# Fitting a minibinder to a halobacterial response regulator receiver

How does a small protein grip a surface where greasy side chains lie among charges of both signs? It has to cover the hydrocarbon without stranding the charges away from water. That is the problem at our site on a response regulator receiver protein from Halobacteria, formed by one helix and its neighboring loops.

The target sequence: MAPPDRIEHLLLAEDNPGDVRLTKELLKGWDRDPTVHVVSDGADALDFLHQSGEHGDAPRPDVVLLDLNLPRVDGTEVLRELDDDVRDIPVIVLSGTEPGGDKELDDLEDRVQAVAVKPLDVDVLDEVARSVQN

The starting binder, 86 residues long: SEEEELLKKLAKDPKFRELFKLLEIYRLRVKRGYSEEAIEEVKEEIRSLGFKNVEEGLEYLKEKVGNPGLSDDELFKVIGKEVLSQ

Folding the sequences together gives this model.
Amino acid sequence: MAPPDRIEHLLLAEDNPGDVRLTKELLKGWDRDPTVHVVSDGADALDFLHQSGEHGDAPRPDVVLLDLNLPRVDGTEVLRELDDDVRDIPVIVLSGTEPGGDKELDDLEDRVQAVAVKPLDVDVLDEVARSVQN
Amino acid sequence: SEEEELLKKLAKDPKFRELFKLLEIYRLRVKRGYSEEAIEEVKEEIRSLGFKNVEEGLEYLKEKVGNPGLSDDELFKVIGKEVLSQ
């Protein structure tokens, strides 16, 4: 199936309210204007992606922005626990450090489309949207 | 270094972190030509933290970092690296 150039739903998994606020502000500069869904812990992220629990009616996201530092179920555990039917959704890890300094992803690199250093640069999202088309 | 340790301590200060993020939002909204109402909304939040205005908030960041030779862009880049790494 030809990948769409449209990003309609974005899942942001981030527990820091200030970082959520700043990330949402940065996303307003992006010309795709997706609906942004926010979850604040890894268990909620898994429920959203698996369309279970309180998120049974959740839309399937076109892209996930995932902070690894989430309470209860952290972001690396989210990546490990994804069911096969949602593993093709591109995940961009949000990191506060330079790319390549995050050893947590060694055996999870095939689960991650990109690592974006905060604050988010929407050019990273454009690159992911184009690579999904392929 | 002493500068790196100072920034790490500042990045843990809730007031410093919140002010930094609000000033970034302010700068983005100004740069992108948001309405006066949308820009005033952020100014009000900065005042709620106890700052008279944006300029006082910016001076607070500069004073805490203690490096008067940094431009505003350099200041925000250096602070952002530490604040957003959490």
């Amino acid at each position: 199936m030809a990948p769409p150039d449209r990003i309609e739903h974005l899942l942001l998994a981030e527990d820091n309210p200030g970082d959520v606020r700043l990330t949402k502000e940065l996303l307003k500069g992006w010309d795709r204007d997706p609906t942004v869904h926010v979850v604040s812990d890894g268990a909620d992220a898994l429920d959203f992606l698996h369309q279970s629990g309180e998120h049974g009616d959740a839309p399937r996201p076109d892209v996930v922005l995932l902070d690894l530092n989430l309470p209860r179920v952290d972001g690396t555990e989210v990546l490990r626990e994804l069911d096969d039917d949602v593993r093709d959704i591109p995940v961009i890890v949000l990191s506060g450090t330079e790319p390549g300094g995050d050893k947590e992803l060694d055996d999870l690199e095939d689960r991650v489309q990109a690592v974006a250093v905060k604050p988010l640069d929407v050019d990273v999202l454009d690159e992911v949207a184009r690579s999904v088309q392929n | 270094s002493e500068e790196e340790e100072l920034l790490k301590k500042l990045a843990k200060d809730p007031k410093f972190r919140e002010l930094f993020k609000l000033l970034e939002i302010y700068r983005l909204r100004v740069k992108r030509g948001y309405s006066e109402e949308a820009i005033e909304e952020v100014k009000e939040e900065i005042r709620s933290l106890g700052f008279k205005n944006v300029e006082e908030g910016l001076e607070y960041l500069k004073e805490k970092v203690g490096n008067p030779g940094l431009s505003d862009d350099e200041l925000f880049k250096v602070i952002g690296k530490e604040v957003l790494s959490q």

The target helix presents hydrophobic Leu22 and Leu26, acidic Asp19 and Glu25, and basic Arg21 and Lys28. The binder lays its second helix along this face, while its C-terminal end reaches the target's loops. Every structure and outcome here is computed, so a model's view of the interface, rather than an experiment, settles each comparison.

Each variant is built on the running best, initially the starting design. Substitutions always refer to binder residues.

## I25Q

Binder Ile25, on helix 2, rests against target Arg21, Leu22 and Glu25. Would the I25Q variant be expected to bind less well than the running best?

Prediction: Yes, far less well. The model cannot place this binder with confidence. Isoleucine probably covers the leucine and the hydrocarbon stems of its charged neighbors, a job poorly suited to glutamine's polar amide.

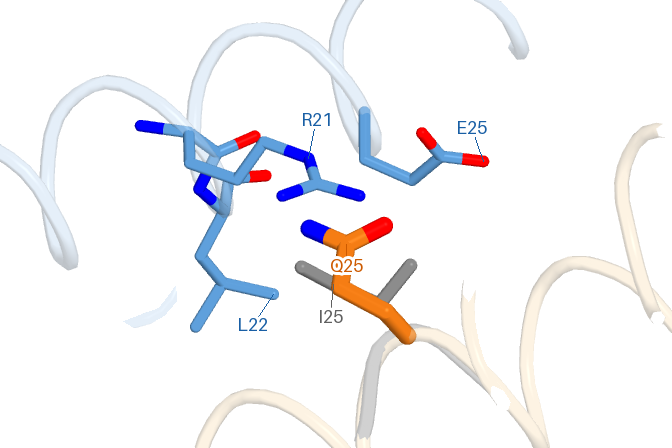
I25Q, laid onto the earlier design's pose, beside target Arg21, Leu22 and Glu25, with the old side chain gray, the new one orange and target residues blue. In every panel, a dashed line is a polar contact in that particular model; a bond that most other predictions lack is treated as absent in the text.

## E24I/I25E

This pair swaps two neighbors on binder helix 2: Glu24, which grazes target Leu22, and Ile25, which lies over target Arg21, Leu22 and Glu25. Is the E24I/I25E variant predicted to bind more strongly?

Prediction: No, it appears to bind far more weakly. Again no reliable pose emerges. A carboxylate in a greasy spot near target Glu25 is a plausible cause, though either substitution could contribute.

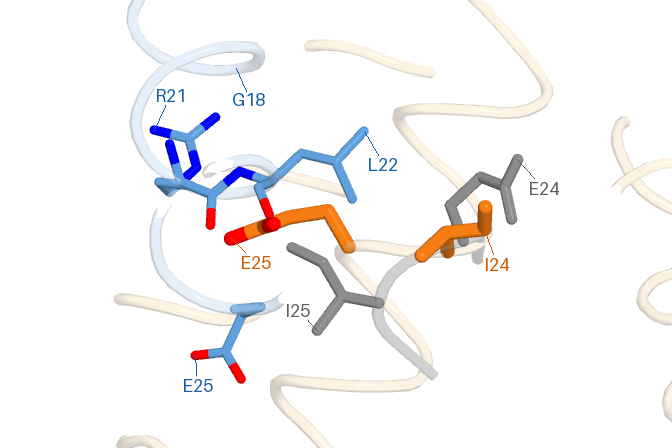
E24I/I25E with target Gly18, Arg21, Leu22 and Glu25.

## F20Y/V54A

Neither binder Phe20, on helix 2, nor Val54, on helix 4, keeps a steady contact with the target. Briefly: F20Y/V54A and modelled binding?

Prediction: Improves it. The new residues make no lasting target contact either, so contacts do not explain the gain, and we cannot divide the credit. Both substitutions enter the running best.

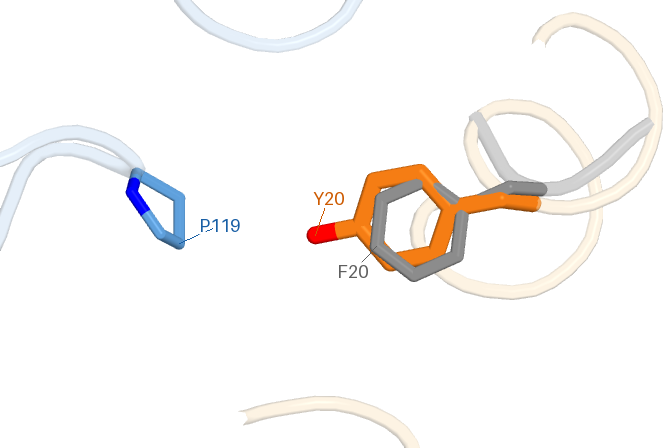
F20Y with target Pro119.

## R29D/S85K

Binder Arg29, on helix 2, lies against target Glu25 and forms a salt bridge with it, despite the nearby positive charges of target Arg21 and Lys28. Binder Ser85, on helix 5, touches target Gly96. Is the R29D/S85K variant a stronger predicted binder than the running best?

Prediction: No, much weaker. Asp29 brings negative charge close to target Glu25, which also loses its hydrogen bond from binder Tyr34. Lys85 lies on target Gly96 and Thr97. Turning attraction into repulsion is the likely culprit, but this pair does not isolate it.

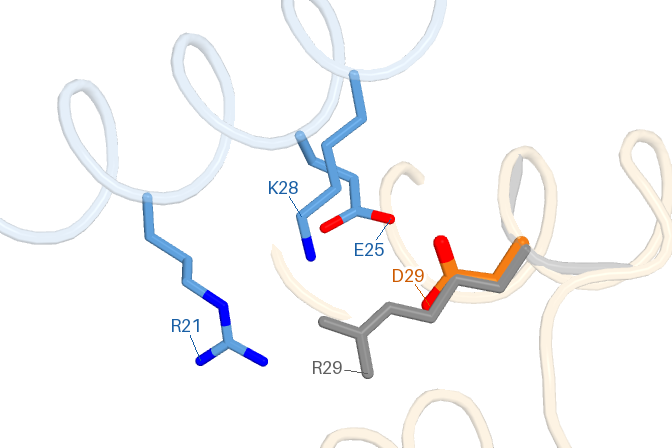
R29D with target Arg21, Glu25 and Lys28.

## E24I/V42T

In the running best, binder Glu24 leans on target Leu22, and Val42, on helix 3, brushes target Arg21. True or false: the E24I/V42T variant is predicted to bind less tightly.

Prediction: True, it binds less tightly. Ile24 still meets target Leu22, while Thr42 has no steady contact. These small differences leave the loss unexplained, and either substitution could be responsible.

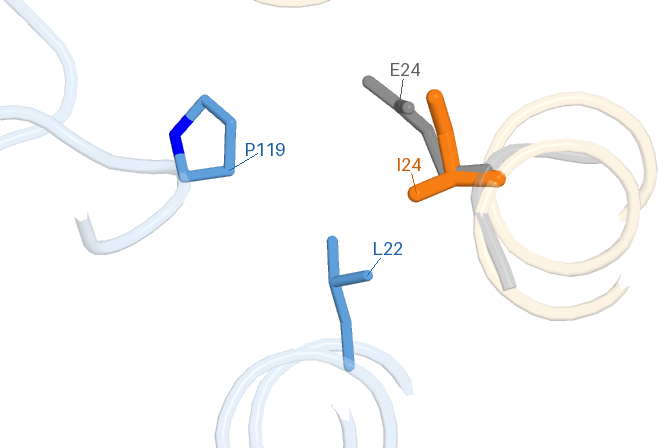
E24I with target Leu22 and Pro119.

## K21N

Binder Lys21, on helix 2, hydrogen-bonds to target Asn16, rests on Gly18 and forms a salt bridge with Asp19. Would the K21N variant be expected to bind less well than the running best?

Prediction: Yes, less well. Asn21 keeps only the contact with target Gly18, although binder Arg17 takes up a salt bridge to Asp19. The short side chain seems to give up lysine's interactions without supplying any of its own.

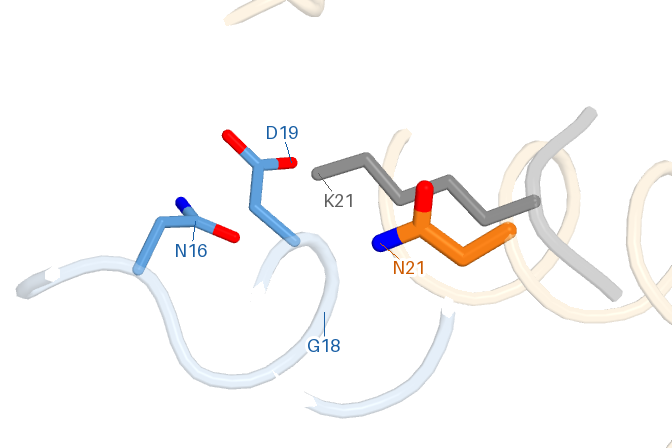
K21N with target Asn16, Gly18 and Asp19.

## S85L

Binder Ser85, next to the end of the chain, sits against target Gly96. Is the S85L variant predicted to bind more strongly?

Prediction: No, it appears to bind more weakly. Leu85 touches the same glycine and finds no further partner. The added hydrocarbon apparently has no pocket to fill, though the contacts do not show why it does harm.

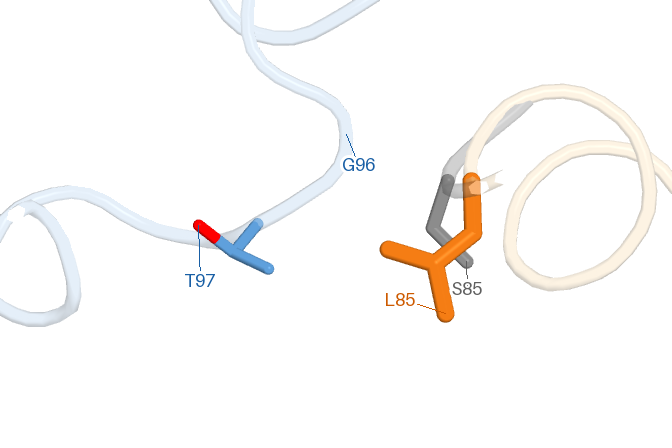
S85L with target Gly96 and Thr97.

## L28I/Y34F

Binder Leu28, on helix 2, meets target Leu26. Binder Tyr34, in the following loop, lies against target Glu25 and hydrogen-bonds to it. Briefly: L28I/Y34F and modelled binding?

Prediction: Impairs it severely. The model finds no trustworthy arrangement of the two chains. Phenylalanine may leave a ring beside the target's carboxylate with no hydroxyl to satisfy it, but the branching at position 28 changes too, so the cause is uncertain.

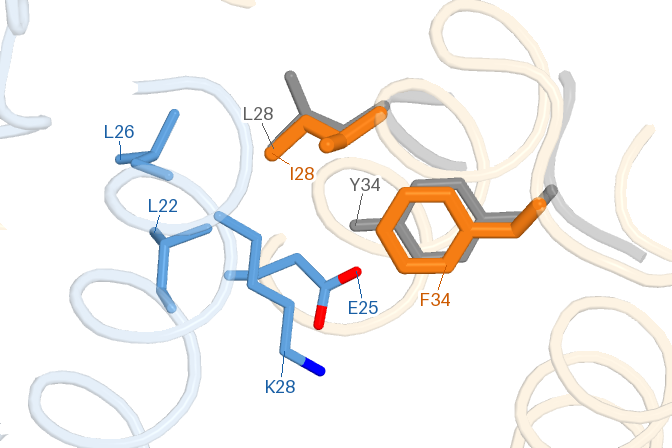
L28I/Y34F with target Leu22, Glu25, Leu26 and Lys28.

## Y34A

Here binder Tyr34 loses both the ring that touches target Glu25 and the hydroxyl that bonds to it. Is the Y34A variant a stronger predicted binder than the running best?

Prediction: Yes, stronger. Ala34 makes no steady target contact, but binder Arg32 gains a salt bridge to target Glu25 and settles against Lys28. Removing the ring, which phenylalanine retains, plausibly makes room for a charged partner. Y34A joins the running best.

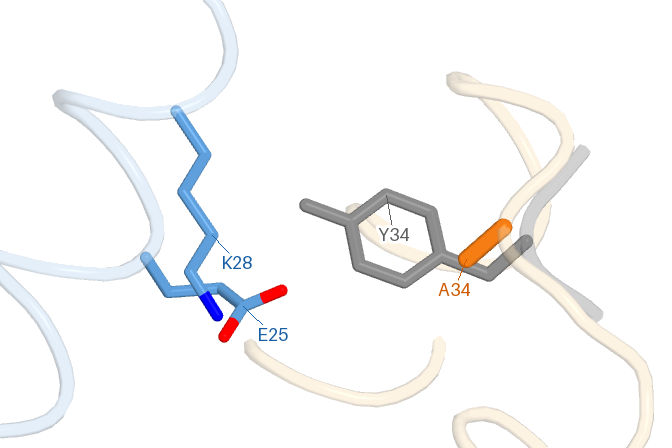
Y34A with target Glu25 and Lys28.

## R32E

Binder Arg32, on helix 2, now holds target Glu25 by a salt bridge and a hydrogen bond to its backbone, and lies along Lys28. True or false: the R32E variant is predicted to bind less tightly.

Prediction: True, it binds less tightly. Glu32 loses all of these interactions and only skims target Gly29. A carboxylate can neither pair with another acid nor donate a hydrogen bond to a backbone carbonyl, which probably accounts for the loss.

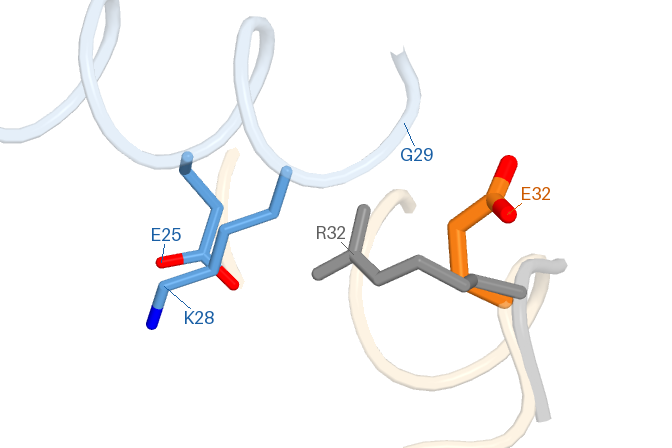
R32E with target Glu25, Lys28 and Gly29.

## L28V

In the running best, binder Leu28 contacts both Glu25 and Leu26 of the target. Would the L28V variant be expected to bind less well?

Prediction: No, about as well. The shorter Val28 keeps target Glu25 but misses Leu26, while binder Glu24 gains contact with target Leu22. This position seems to tolerate a smaller hydrophobic residue. With no clear gain, Leu28 stays.

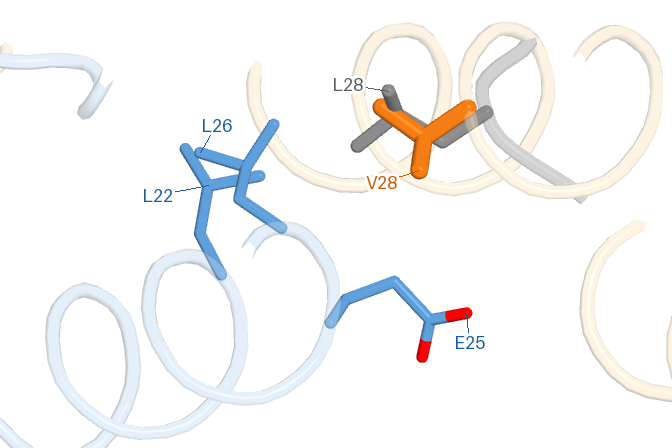
L28V with target Leu22, Glu25 and Leu26.

## E41A

Binder Glu41, on helix 3, makes only glancing contact with target Arg21. Is the E41A variant predicted to bind more strongly?

Prediction: No, it appears comparable. Ala41 has no steady target contact. Opposite charges that scarcely meet, probably with water all around them, seem to contribute little. The running best keeps Glu41.

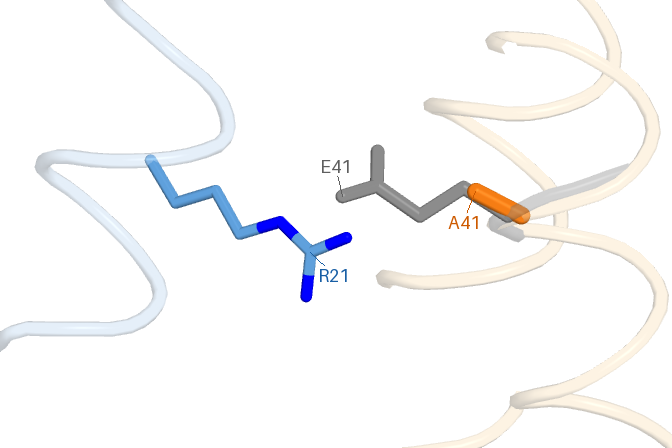
E41A with target Arg21.

## S85Y

An aromatic ring now replaces binder Ser85, the neighbor of target Gly96. Briefly: S85Y and modelled binding?

Prediction: No appreciable effect. Tyr85 lies against target Ser95 and makes a backbone hydrogen bond to Asn69, while binder Glu24 picks up target Leu22. The new contacts may simply offset the lost one, and they show that bulk alone cannot explain the leucine result. Ser85 stays.

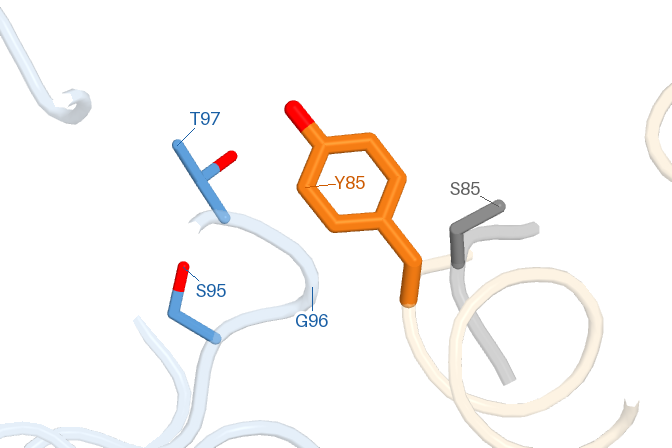
S85Y with target Ser95, Gly96 and Thr97.

## R32K

Lysine preserves the charge of binder Arg32, which engages both the side chain and backbone of target Glu25 and rests on Lys28. Is the R32K variant a stronger predicted binder than the running best?

Prediction: No, weaker. Lys32 loses both bonds to target Glu25 and merely brushes Lys28 and Gly29. Charge alone appears insufficient: arginine's longer reach and broad guanidinium group probably let it make both bonds at once.

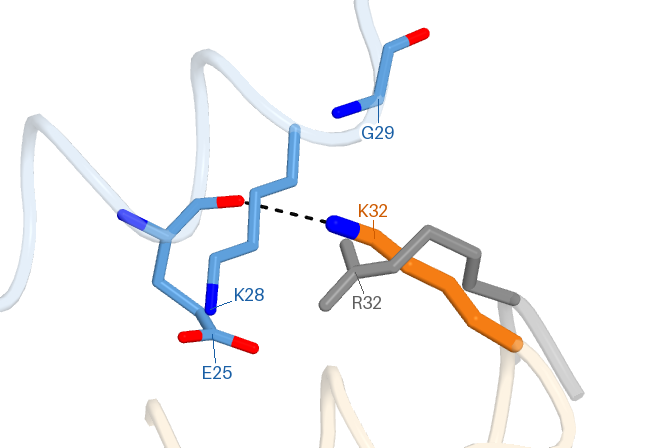
R32K with target Glu25, Lys28 and Gly29.

## E45W/S85W

Binder Glu45, on helix 3, forms a salt bridge with target Arg21, and binder Ser85 touches target Gly96. True or false: the E45W/S85W variant is predicted to bind less tightly.

Prediction: True, it binds less tightly. Trp45 lies against target Arg21 in place of the salt bridge, and Trp85 covers target Gly96 and Thr97. Binder Arg29 no longer sits near the like charge of target Arg21, yet that relief is not enough. The missing ion pair may matter, although neither tryptophan is tested alone.

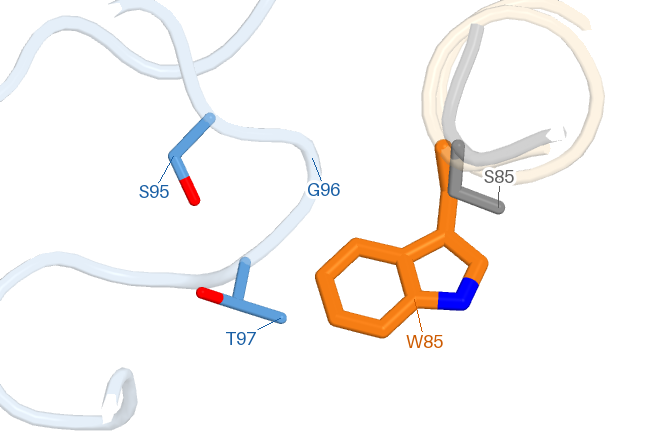
S85W with target Ser95, Gly96 and Thr97.

## E45D

Aspartate shortens binder Glu45, the salt-bridge partner of target Arg21, by one carbon. Would the E45D variant be expected to bind less well than the running best?

Prediction: No, about as well. Asp45 keeps the salt bridge, presumably because the target's flexible arginine can reach either acid. Glu45 is retained.

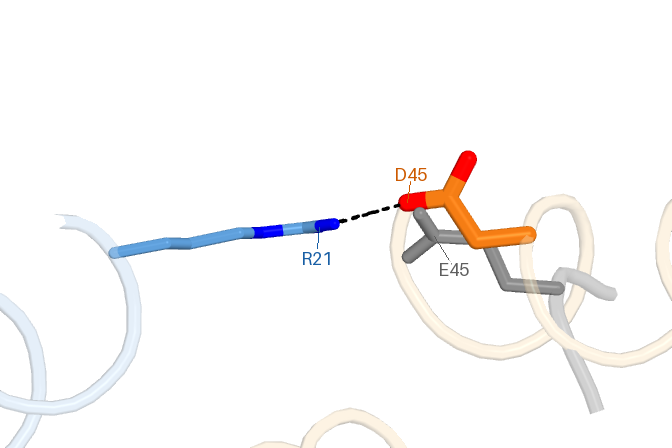
E45D with target Arg21.

## K21F

We return to binder Lys21, with its hydrogen bond to target Asn16, contact with Gly18 and salt bridge to Asp19. Is the K21F variant predicted to bind more strongly?

Prediction: Yes, it appears to bind more strongly. Phe21 spreads across target Gly18, Asp19 and Leu22. Binder Arg17 takes over the hydrogen bond to Asn16, and binder Glu24 meets Leu22. Binder Leu84 leaves that leucine and gains a backbone hydrogen bond to target Lys118.

Glycine's lack of a side chain leaves room for a flat ring. Unlike asparagine, phenylalanine probably covers enough surface to repay the lost salt bridge. K21F enters the running best.

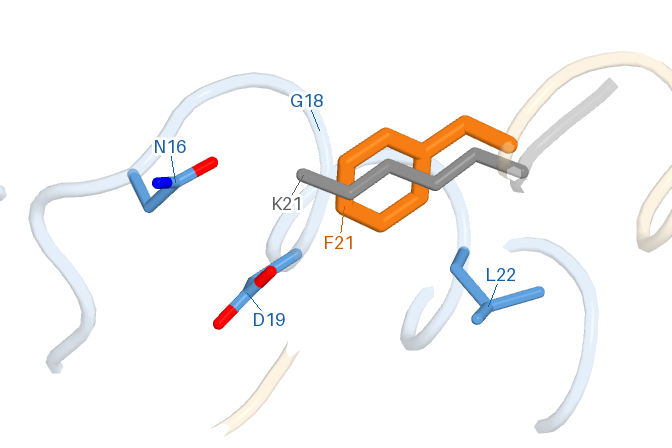
K21F with target Asn16, Gly18, Asp19 and Leu22.

## L28I

Binder Leu28, now touching only target Leu26, becomes isoleucine without an accompanying substitution. Briefly: L28I and modelled binding?

Prediction: Essentially no effect. Ile28 contacts target Glu25 and Leu26, and like valine it seems an adequate stand-in. This shifts suspicion for the L28I/Y34F result toward phenylalanine or the combination, though the binder has changed in between. Leu28 stays.

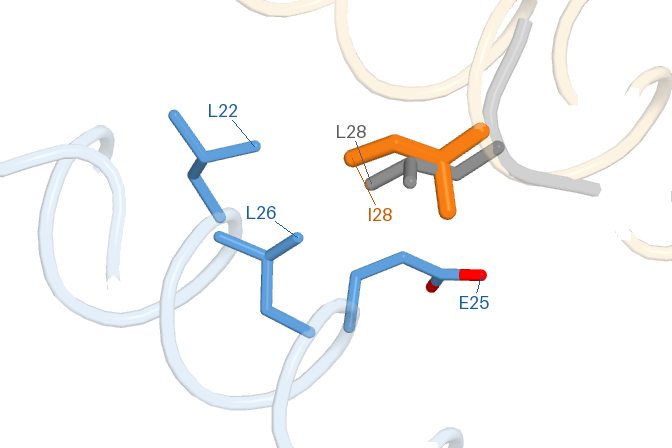
L28I with target Leu22, Glu25 and Leu26.

## R29A

Binder Arg29 still lies against target Glu25 and forms a salt bridge with it, close to the positive charges of target Arg21 and Lys28. Is the R29A variant a stronger predicted binder than the running best?

Prediction: No, weaker. Ala29 offers only a backbone hydrogen bond to target Glu25. Binder Arg32 loses its bond to that residue's backbone and approaches the like charge of target Lys28, while binder Arg17 releases Asn16. Binder Ile25 and Leu84 replace Glu24 against target Leu22. Arg29's salt bridge apparently outweighs the nearby repulsion and may help align its neighbors.

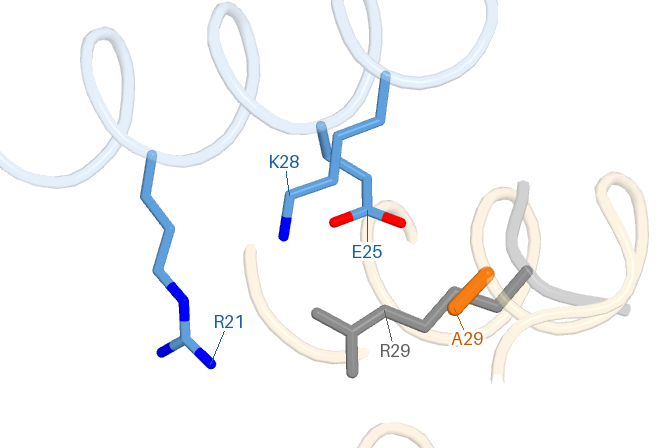
R29A with target Arg21, Glu25 and Lys28.

## The resulting design

The overall best carries F20Y/K21F/Y34A/V54A. Its interface is modelled with confidence, and it is predicted to bind far better than the starting design.

Its sequence: SEEEELLKKLAKDPKFRELYFLLEIYRLRVKRGASEEAIEEVKEEIRSLGFKNAEEGLEYLKEKVGNPGLSDDELFKVIGKEVLSQ

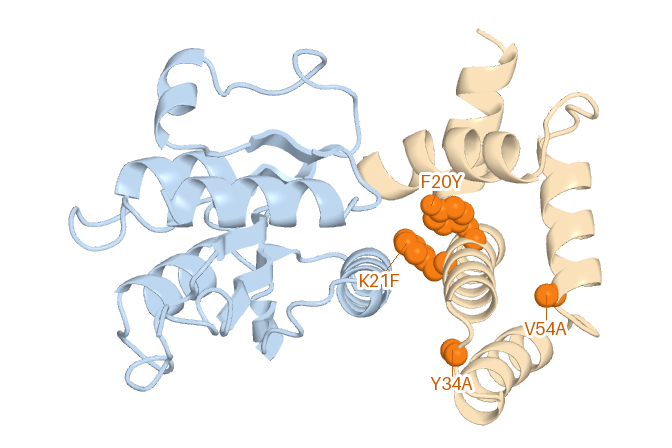
The whole final complex, with the target pale blue, the binder pale orange and the side chains that differ from the start shown as orange spheres.

## What does this target want from a binder?

The predictions favor hydrophobic cover along the target helix: phenylalanine at binder position 21 over target Gly18, Asp19 and Leu22, and isoleucine at 25 against target Arg21 and Glu25. Binder position 28, near target Leu26, accepts leucine, isoleucine or valine.

They also favor specific partners for the target's charges. Target Glu25 is best served by arginines at binder positions 29 and 32, with a small residue at 34 apparently leaving them room. Target Arg21 pairs with either acid at binder position 45. At the edges, binder Arg17 bonds to target Asn16, and binder Leu84 rests on target Lys118 and Pro119, though neither is tested by substitution. Nothing tried at position 85 improves on serine, and the benefit of F20Y/V54A remains unexplained.

The predictions argue against polar or acidic residues at binder position 25, asparagine at 21, and acids facing target Glu25. They also discourage giving up either arginine at 29 or 32, even for lysine at 32.